# Fitting a minibinder to a sugar phosphatase

How does a small protein grip a surface where greasy side chains sit among hydroxyls and charges? It must cover the nonpolar parts without depriving polar groups of partners. That is the problem posed by this site on D,D-heptose 1,7-bisphosphate phosphatase from Lentisphaerota.

Target: MKKAFFLDRDGVINMDVDYLHKPEDVVLCPGVGKAVRKINEAGYLAVVVSNQSGIARGMYTLREVKAVERKIRELLEPENARLDAFYYCPHYKDGSVPEFAVECACRKPKPGLLLNAIRDLGIDPSASFLIGDQLSDLRAGEEAGCKAVVMVTTGQGFRNLEKARAENRIVKSSLPEAVEYLLAL

Starting binder, 64 residues: MKRLAIQIYIMKDGSKLLQVFDLDTEKVKRYFVSKNGKKKRLTKKEFLKILKENEAEPGYELIQ

Backbone model:
């Protein structure tokens, strides 16, 4: 079976720009290319798992989410860093787009995105990790059976520090530091 | 008493970008700090542009 790093997108890979949907607005968080390359070189799949409620809210479309995905891959390519798969939840039960305004199993903190990746890619979750910038990310990783979960302070993470400390969560300052910590377990 | 969380990015020339989050009001203020310590308020767009154009080391700081 394979092992993976499950990565949130916004605030972990790219800087959090509210309802990011334009490729020209993509800014990678500092050190992400080196961190993802280290994941690749250590023999882990790098799998993005992202809530994209902007789709259900009518702010952008799945096509625009895919355009952002392509831009992220383009920015990582010169650093010889590979993201192996992307999983998105387009749902939000109080959204304005009827097709996506539903209760689902995939919106984090529910584990559905991770479980889909585990099934599709043959991943052993007990040999795998999750890195996110919100507590809902960490809870999804735990529910999916990840070996460990880490919060980073990039993006929304520095805003969640008090709550993370109250739950005794492991917090690192960046994706590179989180990857280094998890690989040393 | 102000409760702040500060995210710092340090650029190669010693200048810094700051995001300052007020934990009580939930407002974010963004700044450029020159290597000489001079501080300039930035819009979100200006902050991201500088970050995009530079290599930086990530960091953070909580101030209460």
């Amino acid at each position: 079976m394979k092992k993976a790093f499950f990565l949130d997108r916004d605030g972990v890979i790219n800087m959090d720009v509210d309802y990011l949907h334009k490729p020209e607005d993509v800014v990678l968080c500092p050190g992400v290319g080196k961190a993802v390359r280290k994941i690749n070189e250590a023999g882990y799949l790098a799998v993005v798992v992202s809530n994209q409620s902007g789709i259900a809210r009518g702010m952008y479309t799945l096509r625009e989410v895919k355009a952002v995905e392509r831009k992220i891959r383009e920015l990582l390519e010169p650093e010889n860093a590979r993201l192996d798969a992307f999983y998105y939840c387009p749902h939000y039960k109080d959204g304005s787009v009827p097709e996506f305004a539903v209760e689902c199993a995939c919106r984090k903190p529910k584990p559905g995105l991770l479980l889909n990746a585990i099934r599709d890619l043959g991943i052993d979750p007990s040999a795998s990790f999750l890195i996110g910038d919100q507590l809902s990310d960490l809870r999804a990783g735990e529910e999916a059976g990840c070996k460990a979960v880490v919060m980073v302070t990039t993006g929304q993470g520095f805003r969640n520090l008090e709550k993370a400390r109250a739950e005794n969560r492991i917090v690192k300052s960046s994706l590179p530091e989180a990857v280094e910590y998890l690989l040393a377990l | 008493m102000k409760r702040l969380a500060i995210q710092i990015y340090i650029m190669k020339d010693g200048s810094k970008l700051l995001q300052v989050f007020d934990l009580d009001t939930e407002k974010v203020k963004r700044y450029f700090v020159s290597k000489n310590g001079k501080k300039k308020r930035l819009t979100k767009k200006e902050f991201l542009k500088i970050l995009k154009e530079n290599e930086a080391e990530p960091g953070y700081e909580l101030i209460q």

Every structure and outcome here is computed, and none comes from an experiment. Each variant is built on the best design so far, the incumbent, and compared with it. Swaps are always in the binder.

## A5E/A56I

Binder A5, on the first strand, rests against target F158, while loop residue A56 grazes target P30. What happens when both grow?

Prediction: The variant scores below the incumbent and is dropped. It has no reliable pose, so a penalty for charge beside the aromatic ring is only a guess.

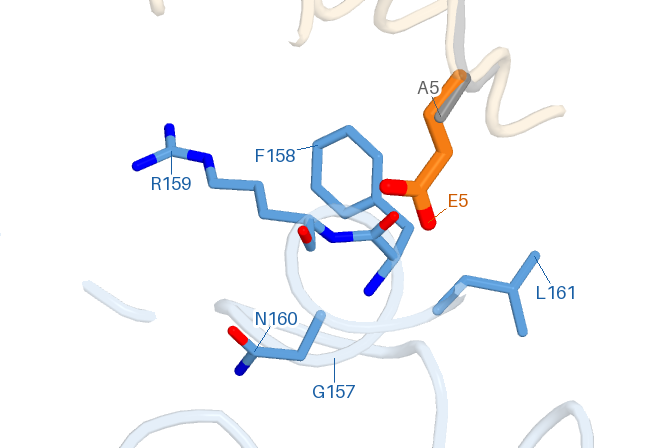
A5E overlaid on the incumbent's pose near target F158 and L161, with the old side chain gray, the new orange and the target blue. Dashes in these pictures mark polar contacts in a single prediction; the discussion ignores those that don't recur across predictions.

## A56I

What does isoleucine do alone at position 56, where alanine just reaches target P30?

Prediction: Computed binding is about unchanged, and alanine stays. Isoleucine settles against the proline, while binder Y9 loses target M15. This suggests that the previous setback involves A5E.

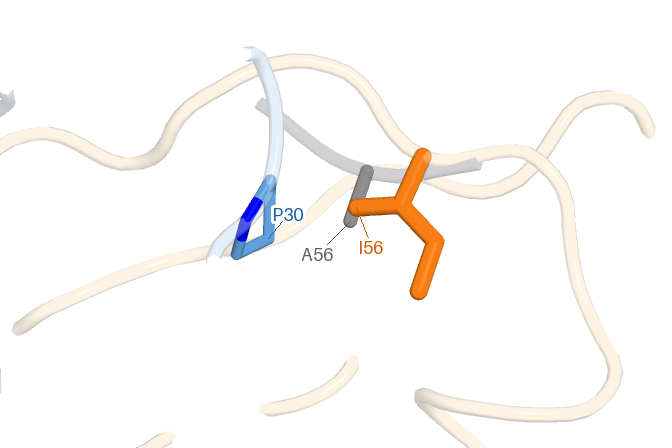
A56I beside target P30.

## Q7Y/Q19I

Binder Q7 hydrogen-bonds to target T153 and touches F158. On the next strand, binder Q19 brushes target M15 and F158. How do more hydrophobic residues fare?

Prediction: The pair comes out far behind and is discarded. With the pose uncertain, no contacts explain why.

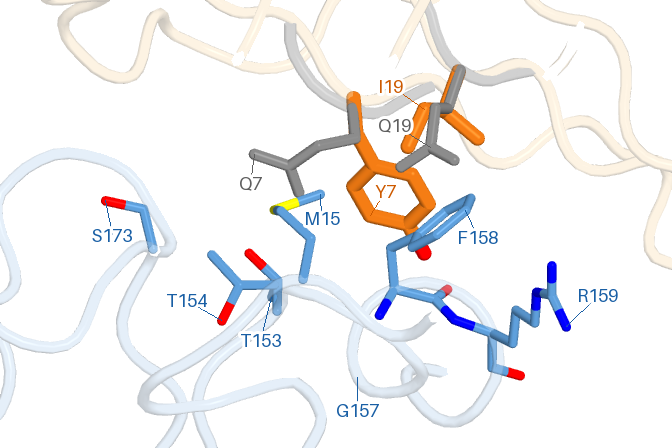
Q7Y/Q19I overlaid on the incumbent's pose near target M15, T153 and F158.

## Y60F

Binder Y60, on the fifth strand, lies against target T153, L161 and S173. What follows from removing its hydroxyl?

Prediction: Computed binding goes up sharply, making this the incumbent. The ring keeps its partners and adds target V171, and the backbone of binder P58 gains a hydrogen bond to target S173. Phenylalanine probably seats more easily with no hydroxyl to accommodate.

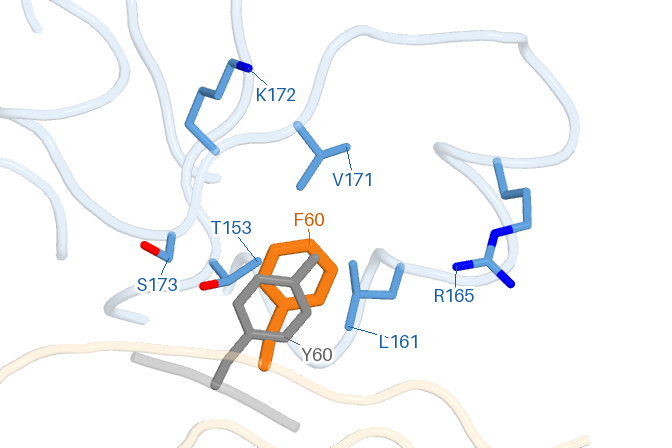
Y60F among target T153, L161, V171 and S173.

## V28Y/L62Y

Binder V28, on the third strand, meets target F158 and R159. Binder L62, on the fifth, meets target L161 and R165. How do two tyrosines compare?

Prediction: They are computed to be strongly unfavorable and are dropped. Binder Y28 keeps only target F158, and Y62 has no lasting partner. The rings may be too bulky, though neither is tested alone.

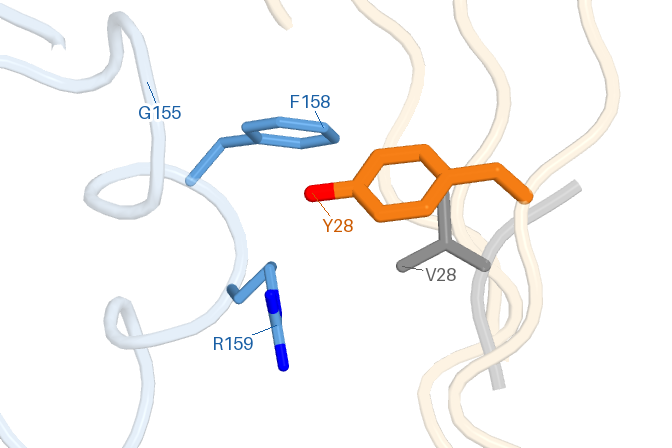
V28Y beside target F158 and R159.

## R30Y

Binder R30, on the third strand, sits near another positive charge, target R159. What if it becomes a neutral tyrosine?

Prediction: The variant scores far below the incumbent, so arginine stays. Tyrosine finds no stable contact, and binder A5, Q7 and L23 lose target L161, F158 and E162, respectively. A shift across the sheet may outweigh any relief from repulsion.

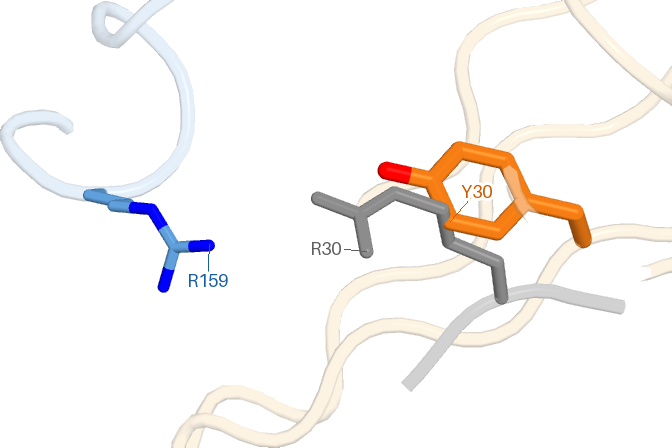
R30Y near target R159.

## R3G/Y9W

Binder R3, in a loop, forms a salt bridge with target E162, and binder Y9, on the first strand, touches target P30. What comes of shrinking one and enlarging the other?

Prediction: Computed binding goes down steeply, and neither swap is kept. Tryptophan adds target M15, but glycine gives up the salt bridge, a plausible cause that this pair cannot isolate.

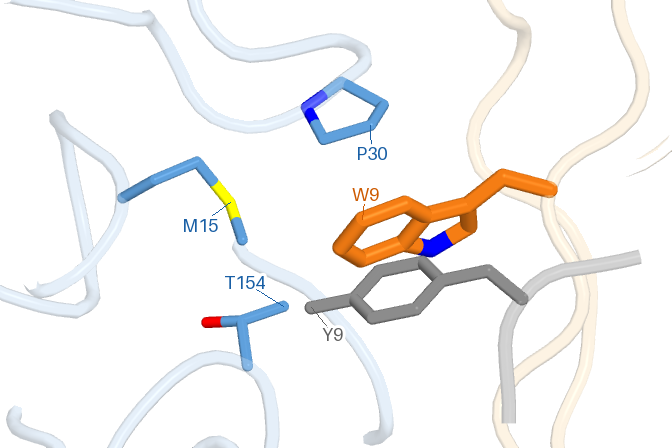
Y9W among target M15, P30 and T154.

## Q7H/P58Q/L62R

Binder Q7 engages target T153 and F158, binder P58 meets target S173 and S174, and binder L62 touches target L161 and R165. How does the sheet take three replacements?

Prediction: This variant lands far behind and is set aside. Histidine loses the hydrogen bond to target T153 but gains one to the S173 backbone. Glutamine retains only target S174, and arginine pairs with target E162. Meanwhile binder F60 loses target L161 and V171, so the new polar contacts may come at the expense of fit.

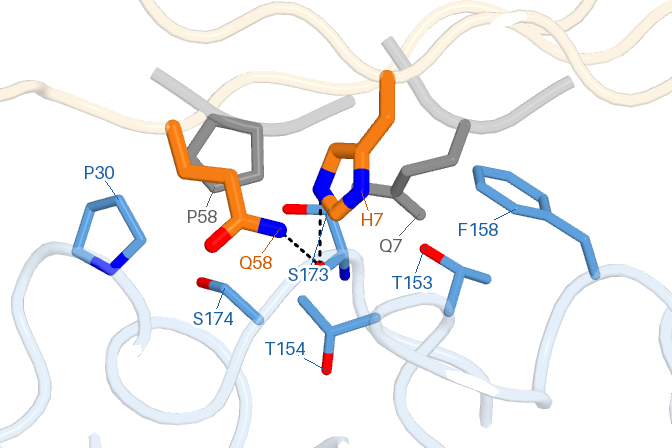
Q7H and P58Q near target T153, F158, S173 and S174.

## Q7M/F60Q

Binder Q7 hydrogen-bonds to target T153, which binder F60 also touches, along with target L161, V171 and S173. What if the polar and nonpolar roles trade places?

Prediction: The variant scores about level, and the incumbent stays. Methionine spreads across target T153, T154, F158 and S173, while glutamine only skims S173. Broader contact at position 7 may offset the missing ring.

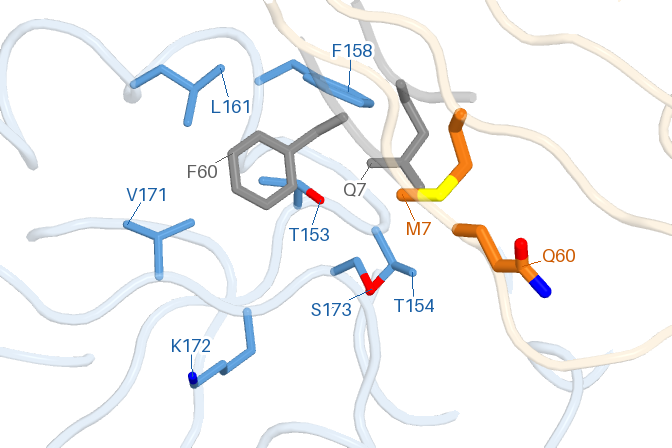
Q7M/F60Q among target T153, F158, L161 and S173.

## Q7I

Binder Q7 lies against target T153 and F158, hydrogen-bonding to the former. How does isoleucine do in its place?

Prediction: The swap is computed to be unfavorable and is dropped. Isoleucine touches both residues without the hydrogen bond. Being short and branched, it may lack methionine's reach to compensate.

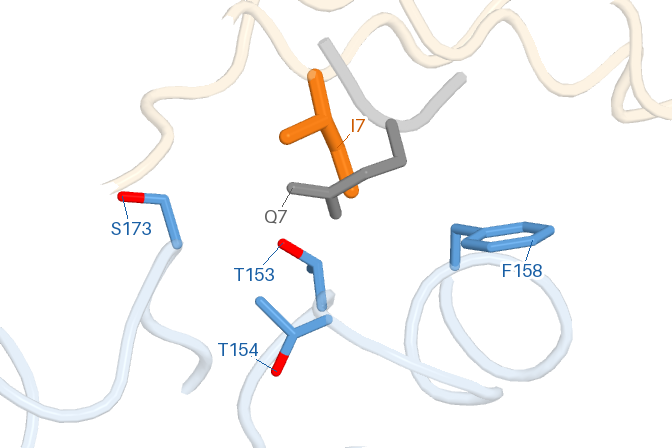
Q7I beside target T153, T154 and F158.

## K44E

From the helix, binder K44 forms a salt bridge with target D18 and a hydrogen bond to the D16 backbone. What does reversing its charge do?

Prediction: Computed binding falls a long way, so lysine remains. Glutamate loses both interactions and hardly reaches target D16. The acidic loop probably repels it.

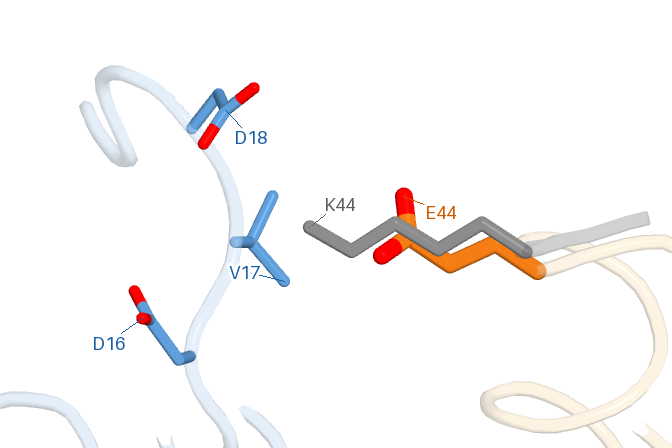
K44E near target D16, V17 and D18.

## Y9F/G59K

Binder Y9 rests on target P30, while binder G59, on the fifth strand, brushes target T153 and S173. What results from removing a hydroxyl and adding a lysine?

Prediction: The pair comes out ahead and becomes the incumbent. Phenylalanine touches target M15 as well as P30, whereas lysine only grazes S173. The nonpolar contact is the likelier explanation, but the swaps are not tested separately.

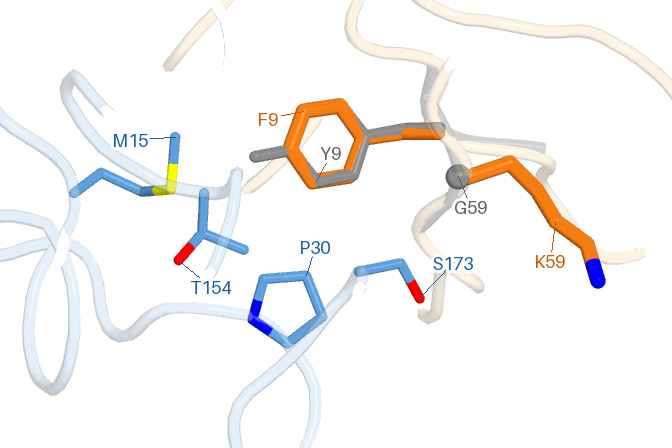
Y9F/G59K near target M15, P30 and S173.

## L17A/Q19E/P58A

On the binder's second strand, L17 has no regular target partner and Q19 touches target F158. Binder P58 contacts target P30, S173 and S174. What do two alanines and an acid bring?

Prediction: The variant scores above the incumbent and replaces it. Binder E19 still touches target F158, and binder A58 keeps the backbone hydrogen bond to target S173. Binder Q7 trades a backbone bond with target T153 for one to its side chain, and binder F47 gains target M15. The gain may reflect resettling, with no single swap clearly responsible.

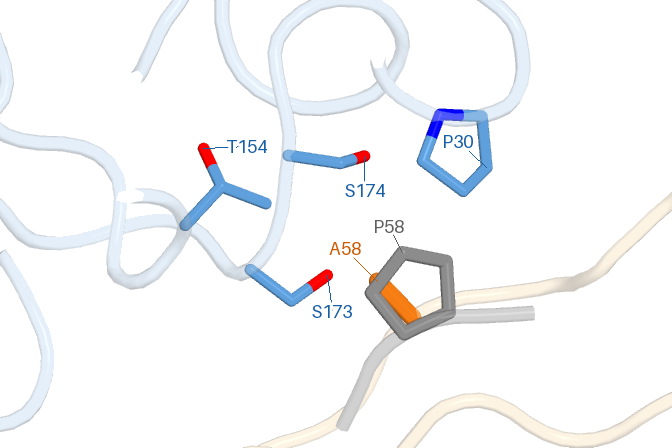
P58A near target P30, S173 and S174.

## A5I

Binder A5 now sits against target L161. How does a larger hydrophobic side chain fare there?

Prediction: Computed binding goes down, and alanine is retained. Isoleucine adds target F158, but binder Q7, A58 and L62 lose packing with target T154, S173 and R165, respectively. The bulk may nudge the sheet out of place.

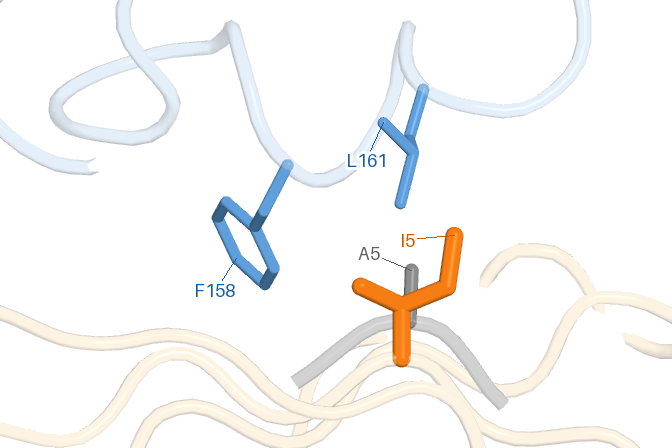
A5I beside target F158 and L161.

## V20F/F21V/K59H

On the second strand, binder V20 grazes target F158, and binder F21 lies against target F158 and R159. Binder K59 skims target S173. What if the ring moves one place and lysine becomes histidine?

Prediction: The trio scores far below the incumbent and is dropped. Binder F20 makes no lasting contact, V21 keeps only target F158, and H59 remains peripheral. Adjacent strand residues point opposite ways, so the ring probably now faces away from the target.

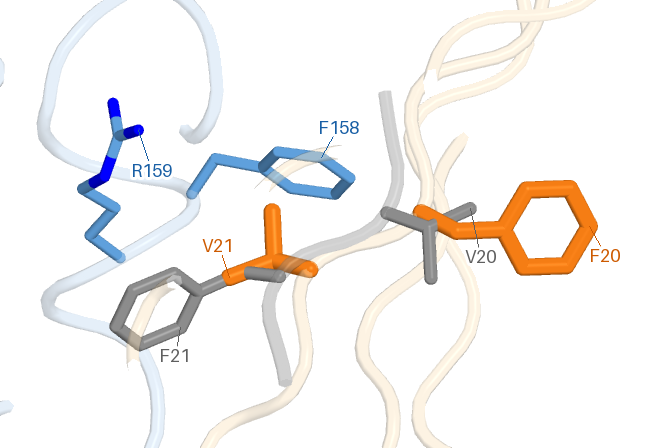
V20F and F21V near target F158 and R159.

## What this target wants

The best design carries Y9F/L17A/Q19E/P58A/G59K/Y60F. It comes out far ahead of the start in the prediction, with a confidently modelled interface.

Final binder: MKRLAIQIFIMKDGSKALEVFDLDTEKVKRYFVSKNGKKKRLTKKEFLKILKENEAEAKFELIQ

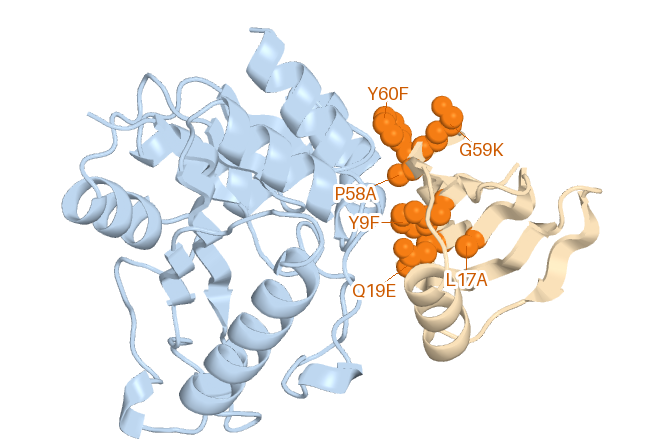
The final complex, with the target pale blue, the binder pale orange and side chains that differ from the start as orange spheres.

The predictions favor closely fitted nonpolar contacts. The clearest case is phenylalanine over tyrosine at binder position 60, against target T153, L161 and V171. Binder F9 covers target M15 and P30, and binder F21 and V28 meet target F158 and R159, though the evidence for these comes from combined swaps. Position 5 does best as a small alanine.

Around those contacts, the favored design keeps polar anchors: binder Q7 to target T153, the backbone of binder A58 to target S173, binder R3 to target E162, and positive binder K44 beside target D16 and D18.

The predictions argue against an acid at binder position 44, isoleucine at 5 or 7, paired tyrosines at 28 and 62, and tyrosine at 30, even though it removes an apparent repulsion. A local gain seems to help only when the rest of the interface stays seated.